The target was a STAS domain-containing protein from Streptomyces: MLVSHALKDGVLHLRLLRELDVTSRAAAALEIEAIVSAYRPGRVLLEFPTPCPSPASFSALARARRMCASLGIALTASGPGSVPLQAPGSAPPARTA

The starting design was an 80-residue minibinder: NAEEAEYAGLAINEKDAIKPEDVEFFASYFRGINSLDVLKELREKFYRAYIFLVKIGASEKDIRVYRRLAIELRKIIEAQ

Co-folded model of the target and the binder:
């Protein structure tokens, strides 16, 4: 088991239980897919287990985000080293290049 | 060695690949990191992956994604 979950206030909270490597990233993404398919939440928050996640952990996040997007589900990420610049569910500020 | 096997594995499976369209999403996550030490460590991880993928001749698409992520982290570090 690589992913734990809890549903709170309509947000599905997923937590990676450990750092991923290339041998575990697909399994984690499939666990996330199974959980998301079962709950069909409006939003998903994925929490990294460490302040500085591995590239494979980011790879699993990217795959999970694409799967959620295909279902119309917004996915954001957090972790012990990161504070979101905006609250989840807020529209990002408009900025021009 | 085990580190090199890990980096080589990043390029193997298309479903697991980080894609160009993911870069801005990850940059948004990086902007929420307040620790300069964490930002520098994360940049080193992506930069080492990039260098190793160049060394083994991985696809240009994969090489460029890791380079772009390291560059985005450098920009954030320099803005501190």

The site centered on a hydrophobic patch around target Cys52, Pro55, Phe58 and Leu61, bordered by Arg25, Arg63, Arg65 and Arg66. The binder's second and third helices covered the patch, while its first helix lay near target Val22. All structures were modeled, so every binding effect here is a prediction.

## Step 1

Swapping in Ile33Val/Glu41Arg left predicted binding about the same. The shorter Val33 only grazed target Ser82, which isoleucine had rested against. Arg41 still met target Cys52, suggesting that this contact did not depend on charge.

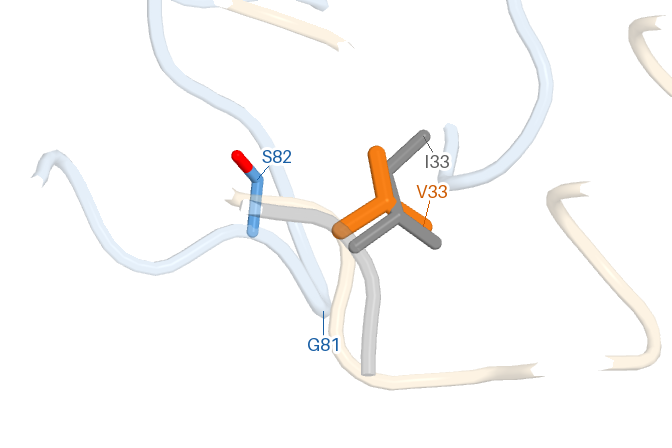
Ile33Val beside target Gly81 and Ser82, with the old side chain gray, the new one orange and target residues blue. Dashes in these pictures mark polar contacts in a single prediction; a bond that most other predictions lack is treated as absent in the text.

## Step 2

For Leu10Met/Arg31Gly/Leu42Phe, the prediction was much weaker binding. Met10 gave up leucine's contacts with target Val22, Ala56 and Arg25, keeping Pro55 and adding Ser59. Phe42 added target Pro53. Position 31 had no steady partner either way, but glycine could have destabilized its helix.

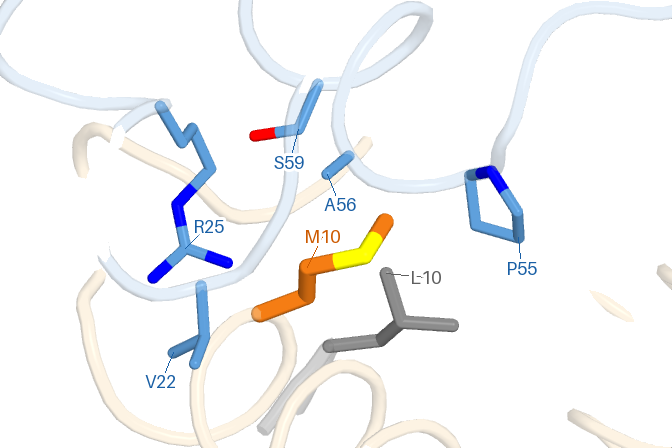
Leu10Met with target Val22, Arg25, Pro55, Ala56 and Ser59.

## Step 3

Leu42Glu/Phe46Trp made little difference to predicted binding. Glu42 traded target Phe58 for Pro53 while keeping Cys52. Trp46 covered target Pro55 and Phe58 as phenylalanine had, so a larger ring apparently fitted.

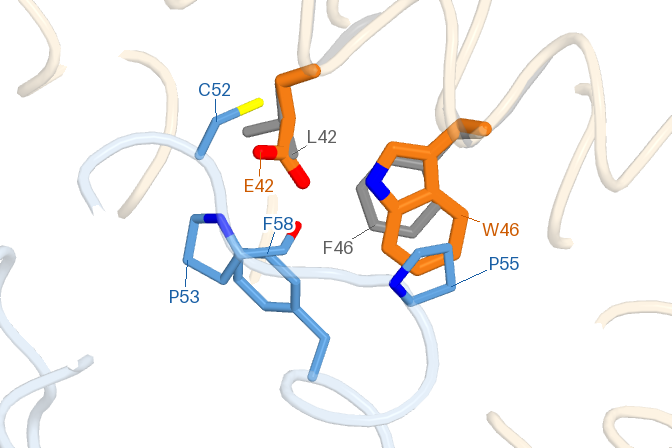
Leu42Glu/Phe46Trp with target Cys52, Pro53, Pro55 and Phe58.

## Step 4

Versus the parent, Ile33Gln/Val38Trp/Phe46Tyr was predicted to bind far worse. Gln33 loosened its hold on target Ser82, and Tyr46 kept the old partners. Trp38 reached beyond target Pro51 and Cys52 to Pro53 and Phe58 and added a hydrogen bond, though its bulk may have crowded the interface.

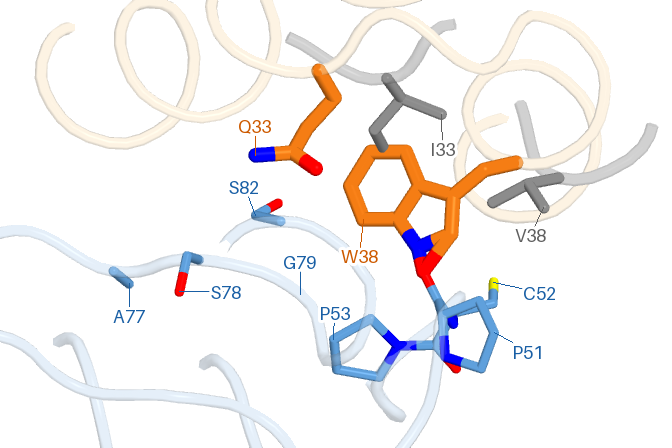
Val38Trp/Ile33Gln with target Pro51, Cys52, Pro53 and Ser82.

## Step 5

When Gly9Val/Leu42Ile/Tyr66Leu was introduced, predicted binding fell sharply. Val9 touched target Val22 and Arg25 but lost glycine's backbone hydrogen bond to Arg25, and binder Glu6 lost its bond to Val22. Ile42 added target Pro53, while Leu66 lost a faint touch on Pro55. Both new β-branched residues sat in helices, which they tend to suit poorly.

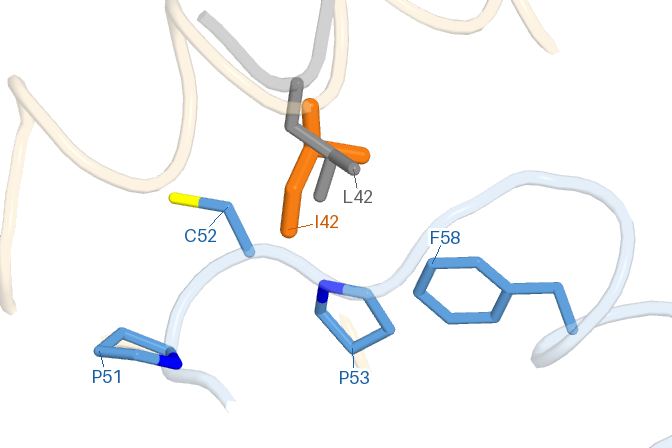
Leu42Ile with target Pro51, Cys52, Pro53 and Phe58.

## Step 6

Swapping in Asn34Arg/Val38Thr gave a stronger predicted binder, which became the parent. Loop residue 34 went from brushing target Gly81 and Val83 to forming backbone-to-backbone hydrogen bonds with Gly81 and Thr96, in the target's tail. Thr38, similar in size to valine, kept target Pro51 and Cys52. A better-seated loop may explain the gain.

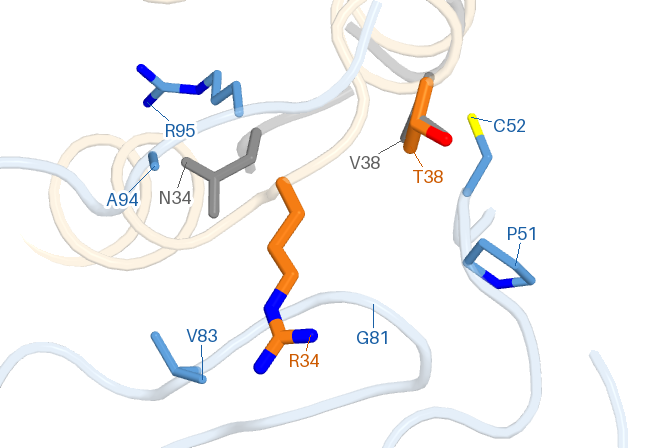
Asn34Arg/Val38Thr with target Pro51, Cys52, Gly81 and Val83.

## Step 7

For Ser28Asn/Arg34Gln, the predicted outcome was essentially no change. Position 28 still only skimmed target Leu85. Gln34 preserved the backbone bonds to target Gly81 and Thr96, suggesting that arginine's charge was dispensable.

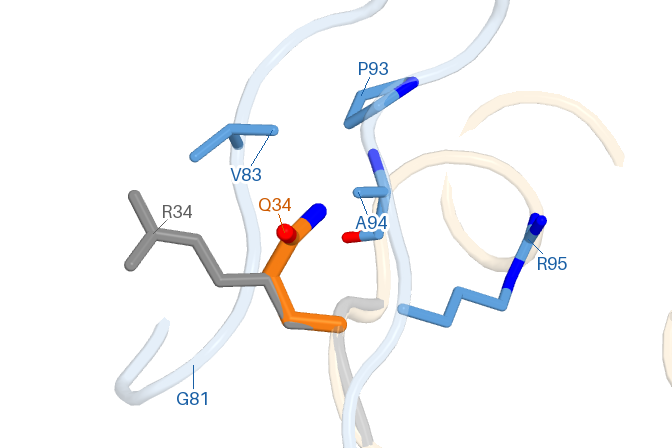
Arg34Gln with target Gly81, Val83 and Arg95.

## Step 8

Asp22Glu/Phe25Ala/Leu39Val left modeled binding about level. Glu22 let go of target Ala62 but kept the salt bridge to Arg66. Ala25 gave up the ring's packing against target Leu61, Arg65 and Thr76, and Val39 lost Arg95. The contacts do not explain why this cost so little.

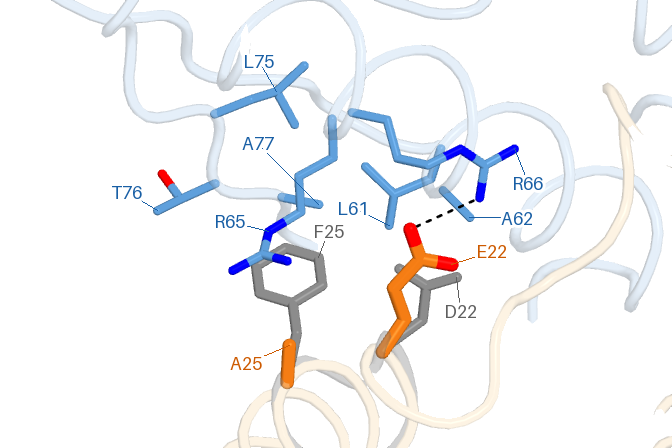
Phe25Ala/Asp22Glu with target Leu61, Ala62, Arg65 and Arg66.

## Step 9

Versus the parent, Leu10Arg/Ser35Asn was expected to bind about equally well. Arg10 left target Val22, Pro55 and Ala56 to lie along Arg25, keeping its backbone bond despite the like charges. Asn35 lost a marginal contact with target Thr96. Leucine's packing therefore looked replaceable.

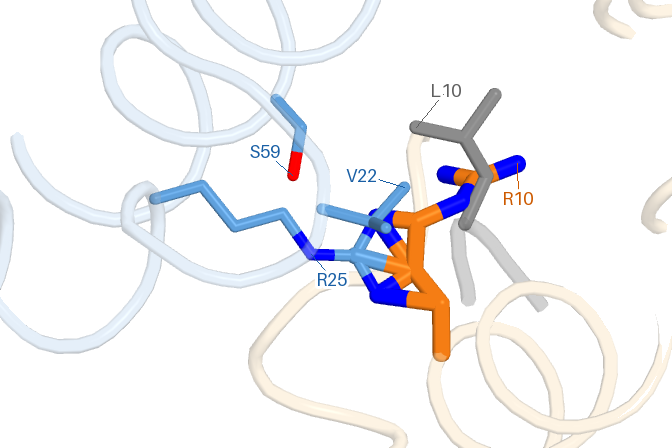
Leu10Arg with target Val22, Arg25 and Ser59, the old binder laid onto the new pose.

## Step 10

When Glu21Gln/Leu36Gly/Ile76Leu was introduced, predicted binding weakened. Gln21 stayed at the fringe of target Arg65, and Leu76 lost a light touch on Arg95. Gly36 no longer paired its backbone with target Thr96, perhaps because glycine loosened the third helix.

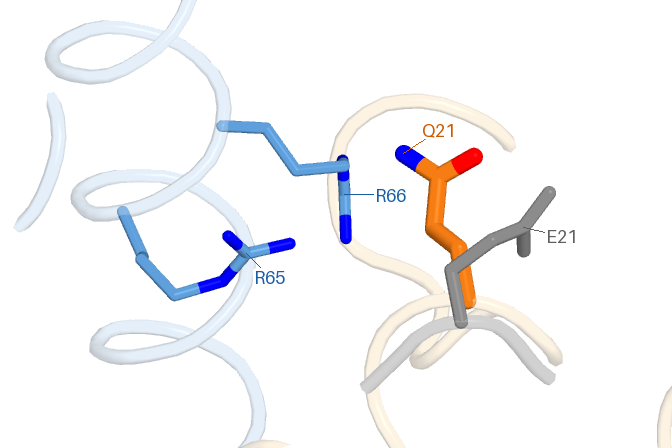
Glu21Gln with target Arg65 and Arg66.

## Step 11

Swapping in Leu10Lys/Phe25Leu/Glu41Lys produced a comparable predicted binder. Lys10 retained only target Val22, Leu25 kept Leu61 and Arg65 but not Thr76, and Lys41 eased away from Cys52. Again, the ring at 25 seemed optional.

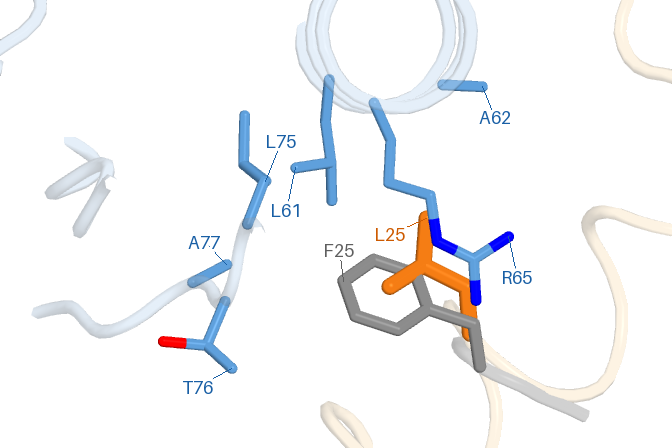
Phe25Leu with target Leu61, Arg65 and Thr76.

## Step 12

For Ile12Gln/Ala17Ile/Phe26Ile, the prediction was stronger binding, and this became the parent. Gln12 gained a backbone hydrogen bond to target Arg25, where isoleucine had no steady partner, while Ile17 lost alanine's bond to Arg66. Ile26 kept target Phe58 but released Leu61 and Ala62. Binder Asp16 also lost its salt bridge to Arg25, so the contacts do not readily explain the gain.

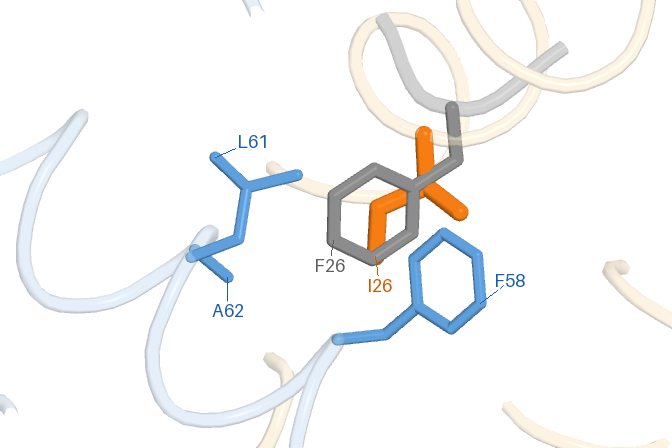
Phe26Ile with target Phe58, Leu61 and Ala62.

## Step 13

Ile26Leu/Arg34Asn made no real difference to predicted binding. Leu26 met target Phe58 just as isoleucine had. Asn34, the original residue, now held the backbone bonds to target Gly81 and Thr96, adding another bond to Gly81 and contact with Pro93. In this parent, the loop evidently sat there without arginine.

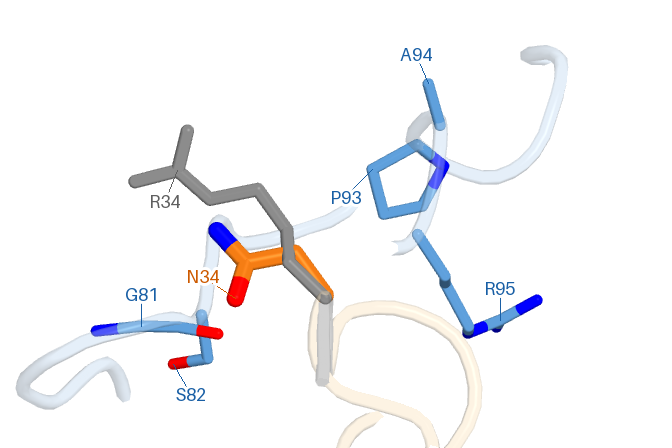
Arg34Asn with target Gly81, Ser82 and Pro93.

## Step 14

Versus the parent, Ser35Glu/Lys45Ser was predicted to bind similarly. Glu35 lost a slight touch on target Thr96. Ser45 kept target Pro55 but lacked lysine's reach to Cys52, whose backbone hydrogen bond thus seemed expendable.

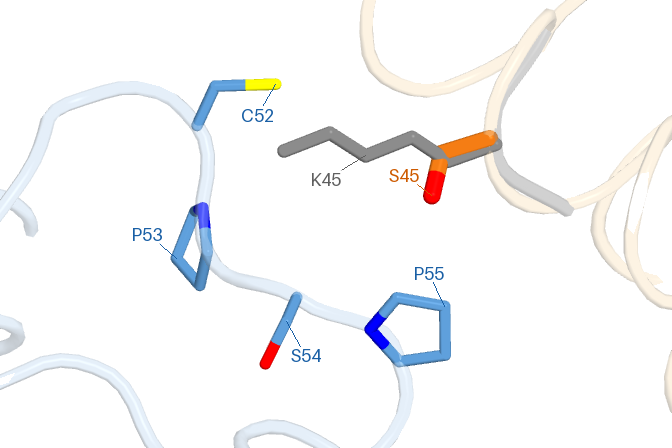
Lys45Ser with target Cys52 and Pro55.

## Step 15

When Ala5Tyr/Lys19Gly was introduced, computed binding hardly moved. Tyr5, like alanine, only brushed target Val22. Gly19 removed both packing and a like-charge approach to target Arg66, effects that may have canceled.

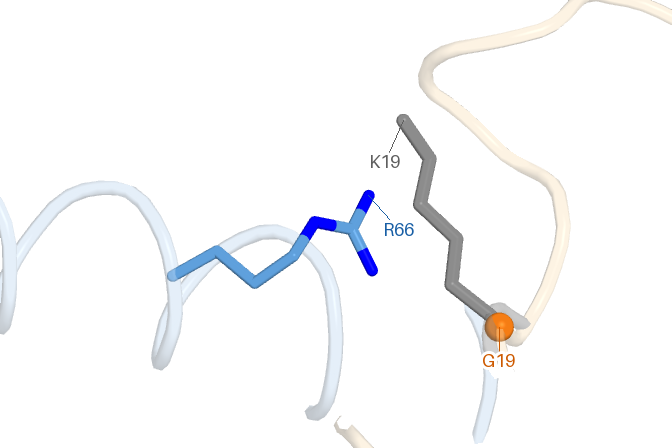
Lys19Gly with target Arg66.

## Step 16

Swapping in Tyr29Trp/Arg34Glu/Glu41Gln left a far weaker predicted binder. Trp29 stayed among target Phe48, Phe58, Ala77 and Ser78, trading Ser82 for Pro53 and bonding to Ala77's backbone. Glu34 lost the bonds to target Gly81 and Thr96 and met Val83 instead, while Gln41 drew back from Cys52. Either the larger ring or the new acid could have displaced the loop.

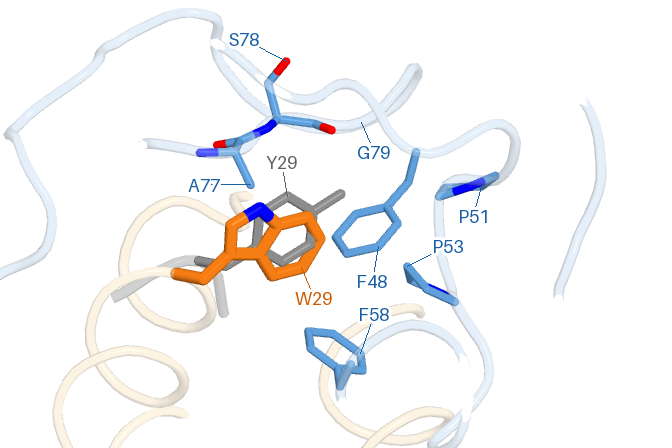
Tyr29Trp with target Phe48, Pro53, Phe58, Ala77 and Ser78.

## Step 17

For Leu39Tyr/Leu42Gln, the prediction was weaker binding. Tyr39 lost target Arg95, while Gln42 kept Cys52 and Phe58 and bonded to Pro53's backbone. Earlier, losing that Arg95 contact and placing a polar residue at 42 had each been tolerated, so the cause remained unclear.

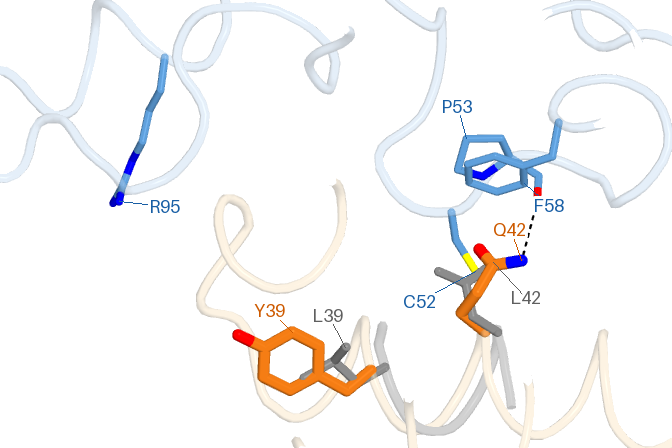
Leu42Gln/Leu39Tyr with target Cys52, Pro53, Phe58 and Arg95.

## The final design

The best design came from step 12 and carried Ile12Gln/Ala17Ile/Phe26Ile/Asn34Arg/Val38Thr. It had a confidently modeled interface and was predicted to bind far better than the start.

Its sequence was: NAEEAEYAGLAQNEKDIIKPEDVEFIASYFRGIRSLDTLKELREKFYRAYIFLVKIGASEKDIRVYRRLAIELRKIIEAQ

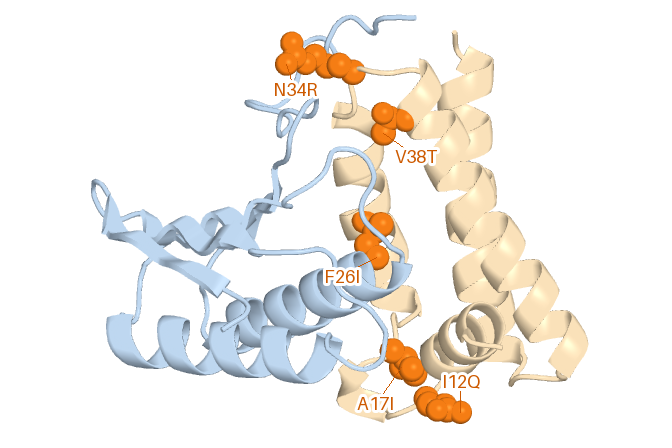
The final complex, target pale blue and binder pale orange, with side chains differing from the start as orange spheres.

## What the predictions favored

Because swaps came in groups, these preferences are inferences. The predictions favored hydrophobic cover for target Phe58 and its neighbors, supplied by binder Ile18, Ile or Leu at 26, Tyr29, Phe30, Leu42 and Phe or Trp at 46. Small Thr38 suited the spot beside target Cys52. At the basic rim, binder Asp16 paired with target Arg63, and Asp or Glu at 22 with Arg66.

They also favored backbone hydrogen bonds, from binder residues 9, 10 and 12 to target Arg25, and from 31–34 and 36 to target Gly81, Ser82, Val83, Arg95 and Thr96. Arg, Gln and Asn all served at binder position 34, while 19, 25, 35, 41 and 45 looked permissive.

The swaps to be wary of, each seen only alongside others in weaker predictions, included tryptophan at 29 or 38, tyrosine at 39, glutamate at 34, valine at 9 and helix glycines at 31 or 36. Leu42 was safest left alone, since only its glutamate variant held level.